# Side-chain changes in a minibinder against CarD

Target, the RNA polymerase-binding transcription factor CarD: MFKVGDKVVYPMHGAGVIEAIEEREVLGKKRKYYILRLPLGDMKVMIPLESEQAVGLREVIDEKEIQEVIKILKEPRSNGSGNWNRRYRANLEKMRSGNIYQLAEVVGNLSRREHDQGLSTGERKMLENARQMLISELALARNAEKNQVENMLEKLLA

Starting design, a 67-residue minibinder: QLPDAPDLFFFSRGDTLIGAEAGRTIYVAEDASEEDRRKIERLAERDTLLEGVPIRVEPLDLSEYVQ

Here is the predicted structure of the unmutated complex.
Amino acid sequence: MFKVGDKVVYPMHGAGVIEAIEEREVLGKKRKYYILRLPLGDMKVMIPLESEQAVGLREVIDEKEIQEVIKILKEPRSNGSGNWNRRYRANLEKMRSGNIYQLAEVVGNLSRREHDQGLSTGERKMLENARQMLISELALARNAEKNQVENMLEKLLA
Amino acid sequence: QLPDAPDLFFFSRGDTLIGAEAGRTIYVAEDASEEDRRKIERLAERDTLLEGVPIRVEPLDLSEYVQ
């Protein structure tokens, strides 16, 4: 159960802060909701407390885990053999896992492929989403601005 | 059919409800501005990409849900 001020990840959407826990009457019933600010614009999401585990909310990573993410981003990885469909599906499964290390692998793999060979339209959209999710979590975890994290990523992936 | 309240995640801009999500359907507030509607539609596009199936976007009168 999270508390106000907790920095959390909403899978597939990125990292945010629990700004409030509010009770609202919805269809005549009082229910408690987490109020979470999303990384996209000024939008917030109200998530029922009982849905916390089903949604897959988790805390943002700590500094030790950030250093492991950085290590993954620095390491060259195999671009993968096999056909495009297998590579795409493998990357998609890593993004769906909710695992920050697997997300970092997707960012590294696709960024290097873009540099070396180029990306399909689907892969480019996947990289954009993966980068946004990774940047949002790293920025919150370090209390840094998103552009600072973007700059760091570009240097690590160069 | 209207979704049950425990299955709904609501989206807001400030204190104004602009959308909701239940299952594979994203609802946009019937009175949403064009700007807010586009925000909700972008969420649906992202979810469609990552899930590999279309996420439906439908209008919903959110005033019937929240007092």

The binder's first strand pairs with a target strand at Lys44 and Met46. Its first helix lies against target Met12, Met95, Lys125 and Asn129, and its C-terminal tail runs along target Glu25 to Leu27.

All structures and outcomes here come from computation, and no affinity has been measured. Each design is made from and compared with the reference, the best design so far.

## Design 1: F11G, S12R, R46H, L50R

Binder Phe11 packs on target Leu38, Met43 and Val45, and Ser12 pairs with the backbone of target Lys44. Binder Arg46 hydrogen-bonds to target Asn129, while Leu50 rests on target Met12 and Met95.

The binder bearing these changes is predicted to fall far below the reference. No reliable binding arrangement emerges. Stripping hydrophobic contact from both strand and helix is a plausible cause.

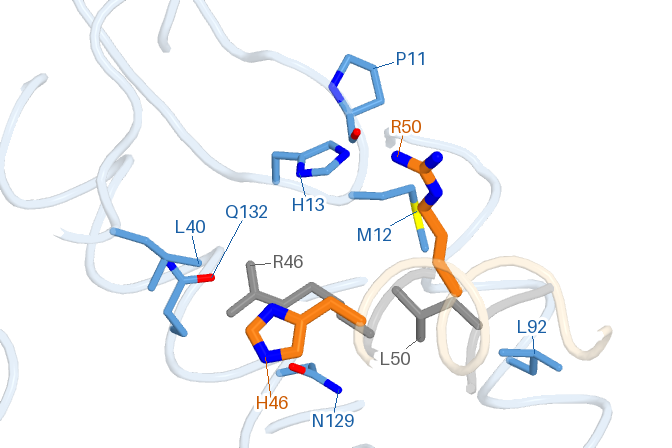
L50R and R46H laid onto the earlier pose near target Met12, His13 and Asn129, with old side chains gray, new ones orange and target residues blue. Only one of the repeated predictions is pictured each time, with dashes for its possible hydrogen bonds; the discussion ignores those that don't recur across predictions.

## Design 2: F11W, L49M

Binder Phe11 sits on the target's Leu38, Met43 and Val45 patch, and Leu49 touches target Lys125.

The predicted effect is stronger binding, and this design becomes the reference. Trp11 keeps the patch and also reaches target Tyr10 and His13, while Met49 settles on target Met126 and Asn129. The wider ring and the flexible methionine may each fill the surface better.

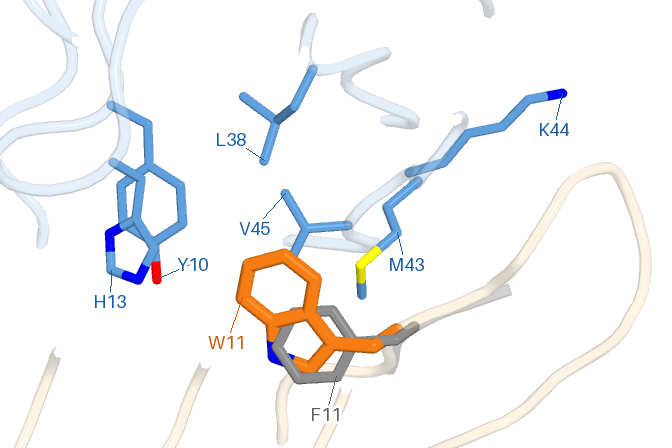
F11W among target Tyr10, His13, Leu38, Met43 and Val45.

## Design 3: L8K, Y65W

Binder Leu8 grazes target Val26, Leu27, Tyr33, Met46 and Pro48. Binder Tyr65 packs on target Leu27 and pairs with its backbone.

For predicted binding, the pair is strongly detrimental. The pose shifts: Lys8 hydrogen-bonds to target Tyr10, and binder Phe9 moves over to target Val26 and Tyr33. Trp65 keeps the backbone bond but loses the packing. A charge beside a largely nonpolar surface may push the strand out of register.

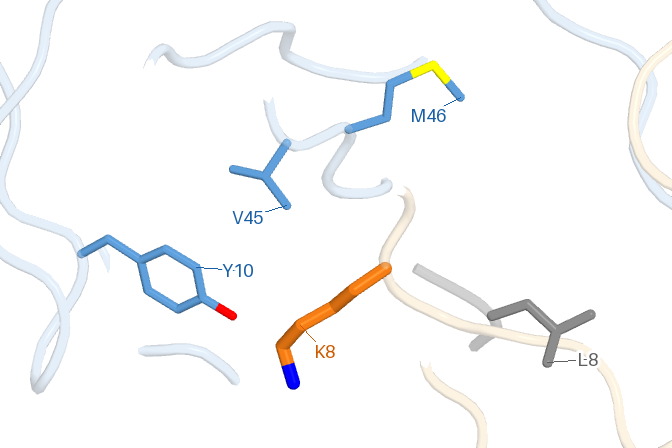
L8K near target Tyr10, Val45 and Met46, with the old binder laid onto the new pose.

## Design 4: F9P, G14P, D15H, Q67I

Binder Phe9 covers target Tyr10, Ile47, Pro48, Ser51 and Val55. Binder Gly14 and Gln67 pair with the backbones of target Asp42 and Glu25, and Asp15 forms a salt bridge with target Lys44.

This binder underperforms the reference by a wide margin in the prediction, and finds no trustworthy pose. Proline lacks an amide hydrogen and restricts the backbone, so it probably disrupts the pairing strand or the following turn.

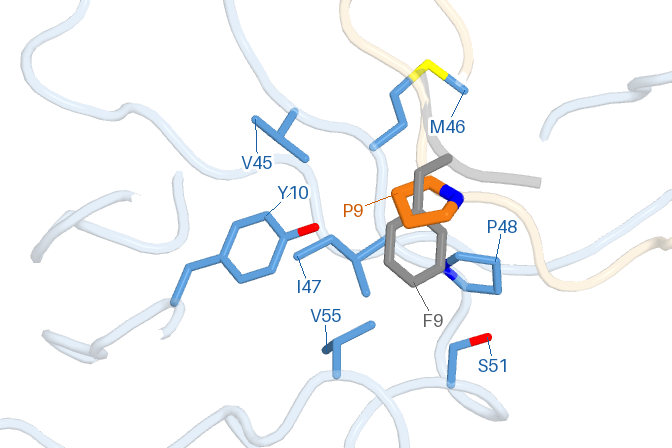
F9P beside target Tyr10, Ile47, Pro48 and Val55.

## Design 5: W11F, V66F

Binder Trp11 spans target Tyr10, His13, Leu38, Met43 and Val45, and Val66 touches target Val26.

Binding is expected to be neither stronger nor weaker, so the reference stays. Phe11 holds only target Met43 and Val45, while Phe66 adds target Arg24 and Met46. The loss and gain may cancel, or position 11 may simply accept either ring.

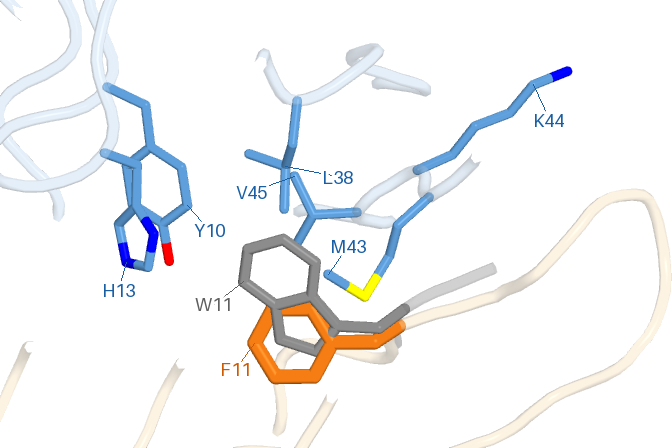
W11F near target Tyr10, His13, Met43 and Val45.

## Design 6: L8I, F9Q, W11Y, E64R

Binder Leu8 makes only glancing contact, Phe9 lies between target Tyr10 and Val55, and Trp11 covers the patch around target Val45. Binder Glu64 has no steady partner.

In the model this set is beneficial, and it becomes the reference. Gln9 hydrogen-bonds to target Tyr10, and Tyr11 keeps target Leu38, Met43 and Val45. Ile8 and Arg64 contribute little direct contact, but binder Asp4 now packs on target Leu27. The new hydrogen bond may help, although no change is tested alone.

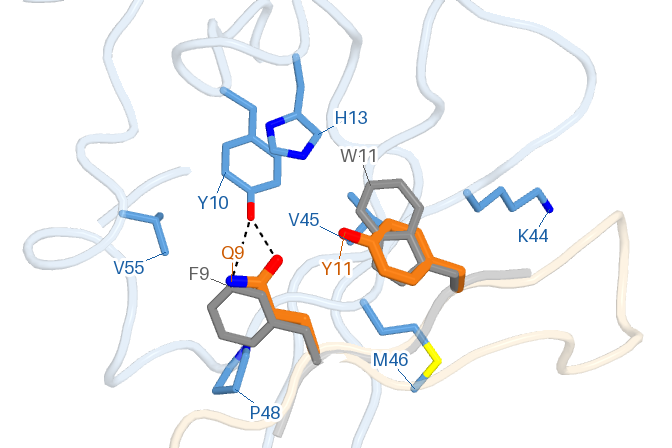
F9Q and W11Y near target Tyr10, His13, Val45 and Pro48.

## Design 7: A5S, F10V, Y11Q, R46Q

Binder Phe10 packs on target Val26, Tyr33 and Met46, and Tyr11 on target Leu38, Met43 and Val45. Binder Arg46 hydrogen-bonds to target His13 and the Met12 backbone, while Ala5 has no lasting contact.

The resulting binder is computed to do far worse than the reference. Val10 retains only target Met46, Gln11 only Met43, and Gln46 only packing on Asn129. Ser5 brushes target Arg31. Removing both rings probably leaves the paired strand with too little hydrophobic support.

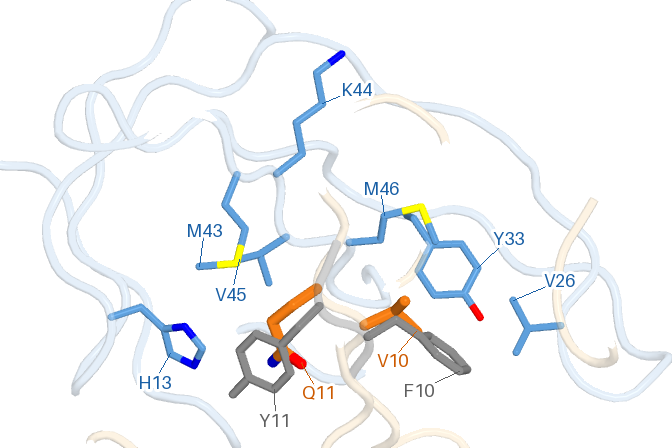
F10V and Y11Q near target Val26, Tyr33, Met43, Val45 and Met46.

## Design 8: A5W, F10W

Binder Ala5 is free of steady contact, and Phe10 sits among target Val26, Tyr33 and Met46.

The modelled effect is weaker binding. Trp5 finds no partner. Trp10 keeps the old contacts and adds target Leu27, but binder Gln9 loses target Tyr10 and Asp4 loses target Leu27. The larger ring may displace its neighbors.

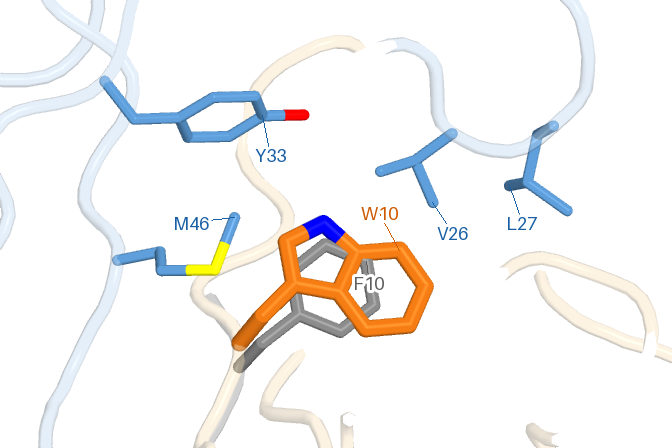
F10W with target Val26, Leu27, Tyr33 and Met46.

## Design 9: K39E, R46M, L50M, E51D

Binder Lys39 skims target Asp42 and Met43, and Glu51 skims target Met12 and Arg96. Binder Arg46 bonds to target Met12 and His13. Binder Leu50 packs on target Met12 and Met95, and its backbone bonds to target Arg96.

These changes are detrimental to predicted binding. Glu39 touches target Met43, and Asp51 loses contact. Binder Met46 packs on target Met12 and Asn129, and Met50 spreads onto target Leu92, but the hydrogen bonds at both positions disappear. The extra packing apparently does not replace them.

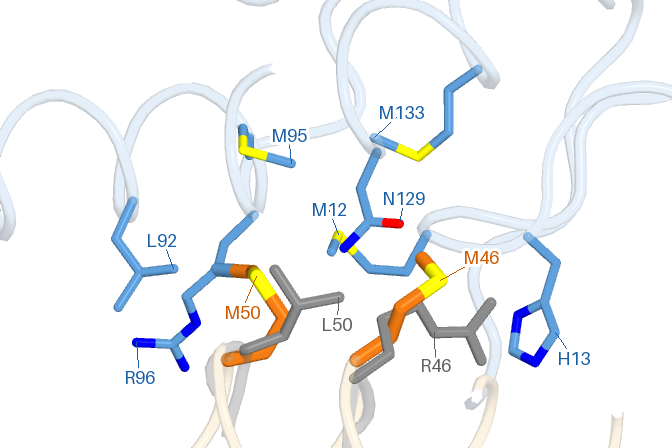
L50M and R46M near target Met12, His13, Leu92, Met95 and Asn129.

## Design 10: P6F, R46L

Binder Pro6 lies loosely by target Arg31, Pro48, Glu50 and Ser51. Binder Arg46 packs on target His13 and Asn129 and hydrogen-bonds to His13 and Met12.

The binder bearing this pair is predicted to underperform the reference. Phe6 packs on target Arg31 and Glu50, and Leu46 on target Met12 and Asn129. Leucine's side chain cannot make arginine's hydrogen bonds, which may explain the decline, though binder Gln9 also leaves target Tyr10.

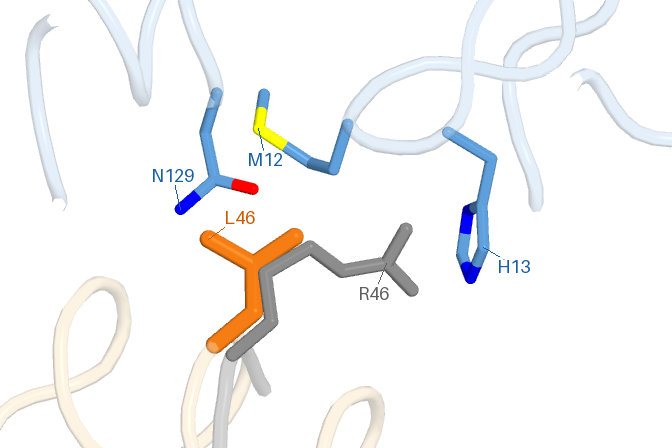
R46L beside target Met12, His13 and Asn129.

## Design 11: A5P, Q9F, I26S, V66F

Binder Gln9 hydrogen-bonds to target Tyr10, and Val66 packs on target Val26. Binder Ala5 and Ile26 have no steady target contact.

Binding is expected to weaken. Phe9 covers target Ile47, Pro48, Ser51 and Val55 but misses Tyr10. Phe66 adds target Met46, Pro5 grazes target Arg31, and binder Gln67 releases target Glu25. The lost hydrogen bonds could be responsible, as could a polar Ser26 loosening the binder's own fold.

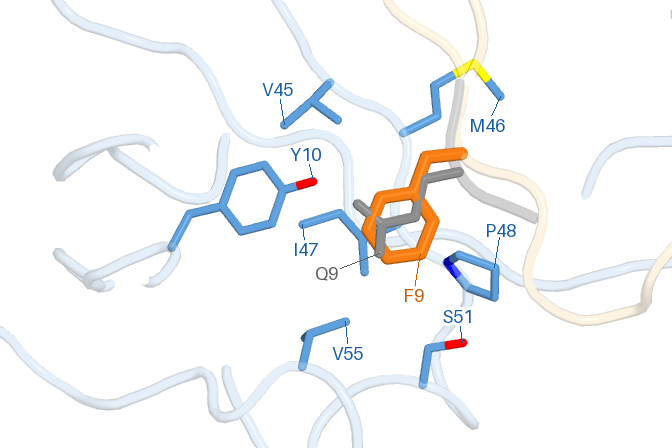
Q9F near target Tyr10, Ile47, Pro48, Ser51 and Val55.

## Design 12: S12N, E51R

Binder Ser12 pairs with the backbone of target Lys44, and Glu51 lightly touches target Met12 and Arg96.

For modelled binding the pair is neutral, and it is not carried forward. Asn12 preserves the pairing, and Arg51 packs on target Met12. Binder Arg46 trades its bond to target His13 for one to Gln132. A compact polar side chain seems sufficient at position 12.

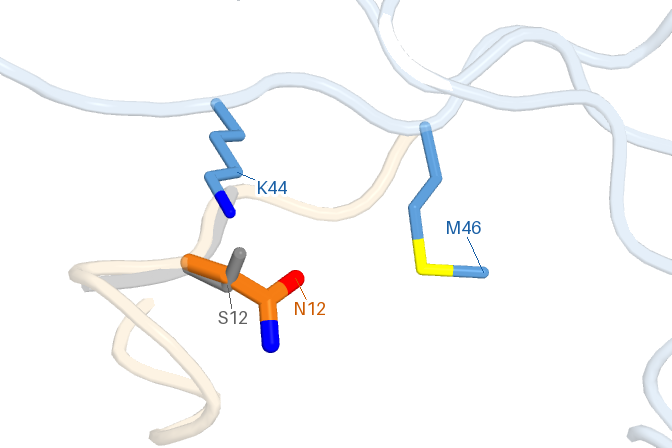
S12N beside target Lys44 and Met46.

## Design 13: R13D, E21K

Binder Arg13 packs against target Asp42, while Glu21 makes no steady contact with the target.

This binder outperforms the reference in the prediction and replaces it. Asp13 only grazes target Asp42, and Lys21 stays off the interface. Binder Arg46 gains packing on target Leu40 and loses its bond to His13. The contacts do not explain the gain, especially with an acid now beside an acid.

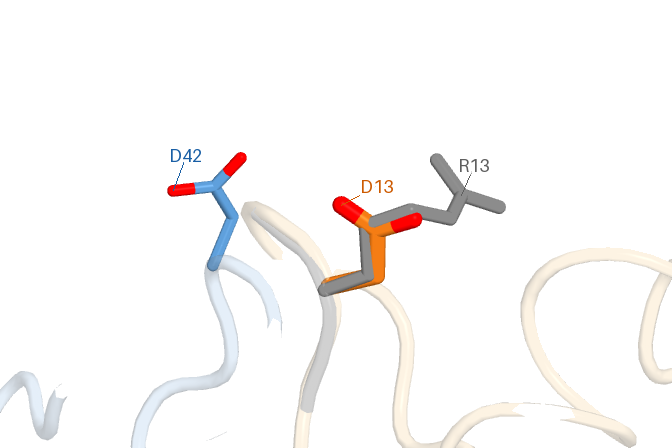
R13D next to target Asp42.

## Design 14: L2V, S12G

Binder Leu2 brushes target Leu27, and Ser12 pairs with target Lys44.

The predicted effect is much weaker binding. Val2 packs on target Leu27 and Gly12 keeps the pairing, but binder Tyr65 loses its backbone bond to target Leu27 and Val66 leaves target Val26. Glycine may make the strand too flexible, or Val2 may disturb the tail.

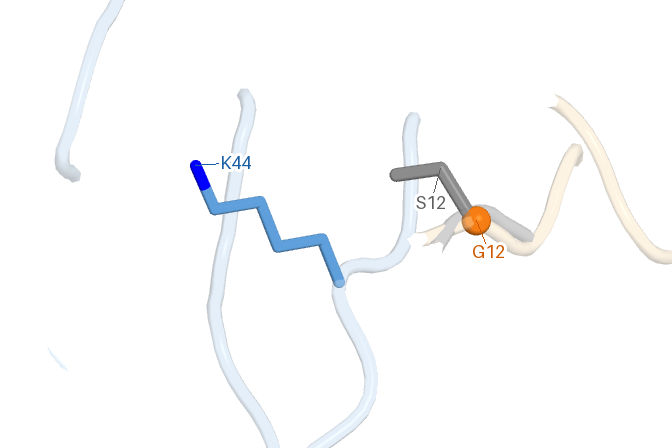
S12G beside target Lys44.

## Design 15: L2A, E45Y

Binder Leu2 is in light contact with target Leu27, and Glu45 has no regular partner.

The computed effect on binding is strongly detrimental. Tyr45 packs on target Lys125, but Ala2 loses contact, and binder Asp4 gives up both target Leu27 and a salt bridge to Lys29. Leu2 may help position the N-terminal loop, and removing an acid near target Lys125 may also cost something.

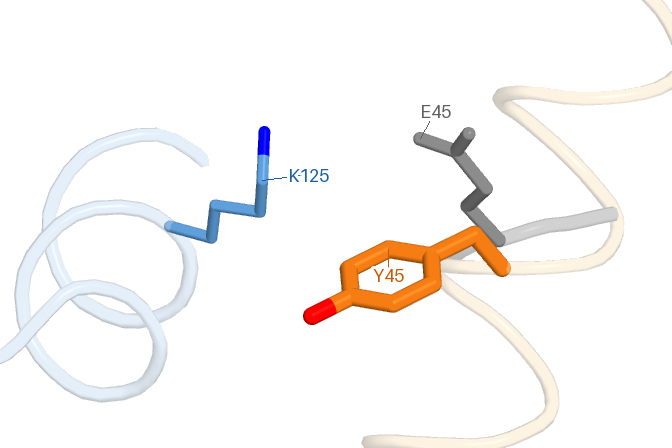
E45Y beside target Lys125.

## Design 16: S12Y, Y65I

Binder Ser12 and Tyr65 pair with the backbones of target Lys44 and Leu27, and Tyr65 also packs on that leucine.

The binder with both changes is predicted to trail the reference by far. Tyr12 keeps its pairing and adds target Met46, but Ile65 loses its backbone bond and hardly reaches target Leu27. A loosened tail is a plausible cause, as is crowding at position 12.

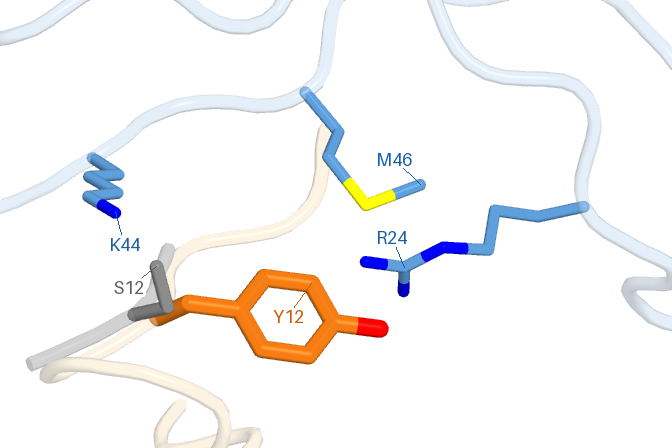
S12Y near target Arg24, Lys44 and Met46.

## Design 17: P6V, K39Y, I40M, E45T

Binder Pro6 lies loosely near target Arg31 and Ser51. Binder Lys39 packs on target Met43, Ile40 grazes it, and Glu45 has no steady contact.

Binding is expected to become much weaker. Val6 packs on target Arg31 and bonds to Ser51 through its backbone. Tyr39 covers target Leu40 and Met43, while binder Arg46 loses Leu40. Met40 and Thr45 have no partners. With contacts mostly gained, the interface offers no clear explanation.

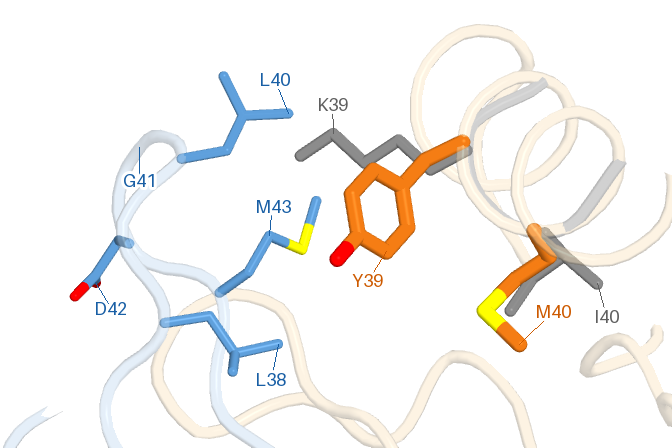
K39Y and I40M near target Leu40, Asp42 and Met43.

## Design 18: F10S, K39R

Binder Phe10 packs on target Val26, Tyr33 and Met46, and Lys39 on target Met43.

In the model, this pair is highly detrimental. Arg39 keeps target Met43, whereas Ser10 retains only the backbone bond to target Met46. Since the other change is conservative, the missing ring is the likelier cause.

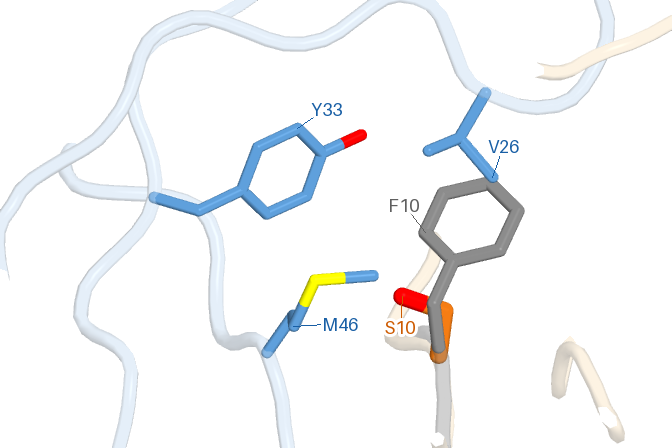
F10S with target Val26, Tyr33 and Met46.

## Design 19: F10S, D47L

Binder Phe10 again starts against target Val26, Tyr33 and Met46, and Asp47 has no steady target contact.

This binder is computed to perform far below the reference. Ser10 holds target Met46 but reaches neither Val26 nor Tyr33, and Leu47 only brushes target Met12 and His13. The same result with a different companion change suggests that backbone pairing cannot substitute for the ring.

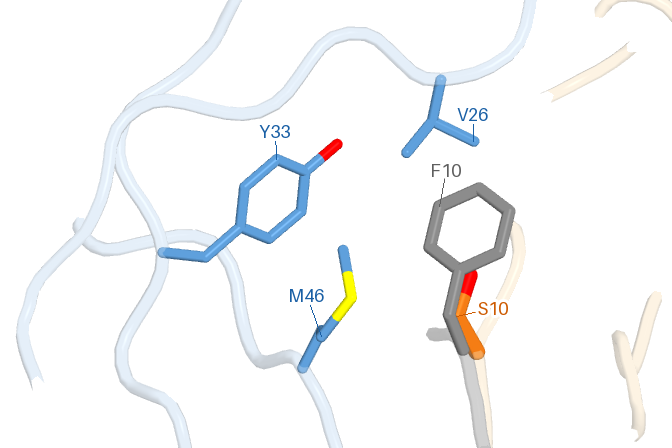
F10S beside target Val26, Tyr33 and Met46.

## The final design

Design 13 is the best overall: QLPDAPDIQFYSDGDTLIGAKAGRTIYVAEDASEEDRRKIERLAERDTMLEGVPIRVEPLDLSRYVQ

It carries L8I, F9Q, F11Y, R13D, E21K, L49M and E64R relative to the start. It is predicted to bind far better than the starting design, with a confidently modelled interface.

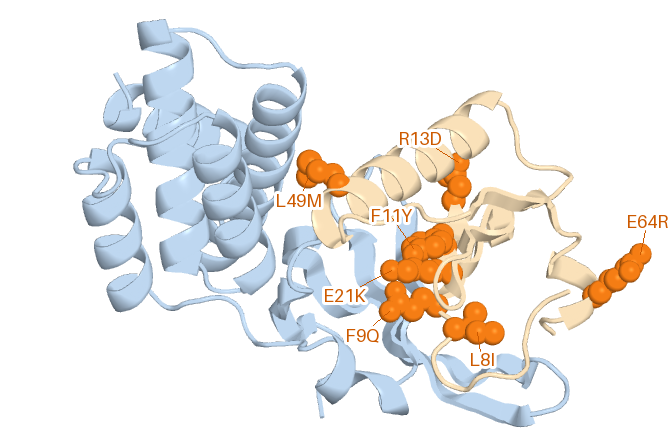
The final complex, with the target pale blue, the binder pale orange and side chains that differ from the start as orange spheres.

## What CarD wants from a binder

The predictions favor a strand paired with target Lys44 and Met46 and supported by aromatic side chains. Binder position 10 does best as phenylalanine, against target Val26, Tyr33 and Met46. Position 11 accepts phenylalanine, tryptophan or tyrosine over target Val45. Glutamine at 9 supplies a hydrogen bond to target Tyr10, and position 12 suits serine or asparagine.

On the binder's helix, they favor Arg46 against target His13, Leu40 and Asn129, Met49 against target Lys125, Met126 and Asn129, and Leu50 on target Met12 and Met95. Both ends of the binder gather at target Glu25 to Lys29, held by Asp4, Tyr65, Val66 and Gln67.

The predictions disfavor proline or glycine in the pairing strand, loss of either ring, and replacement of binder Leu2, Arg46 or Tyr65. Extra bulk that adds contacts often accompanies a worse result. Because every design combines changes, these preferences remain inferences, best supported at positions 10, 11 and 46.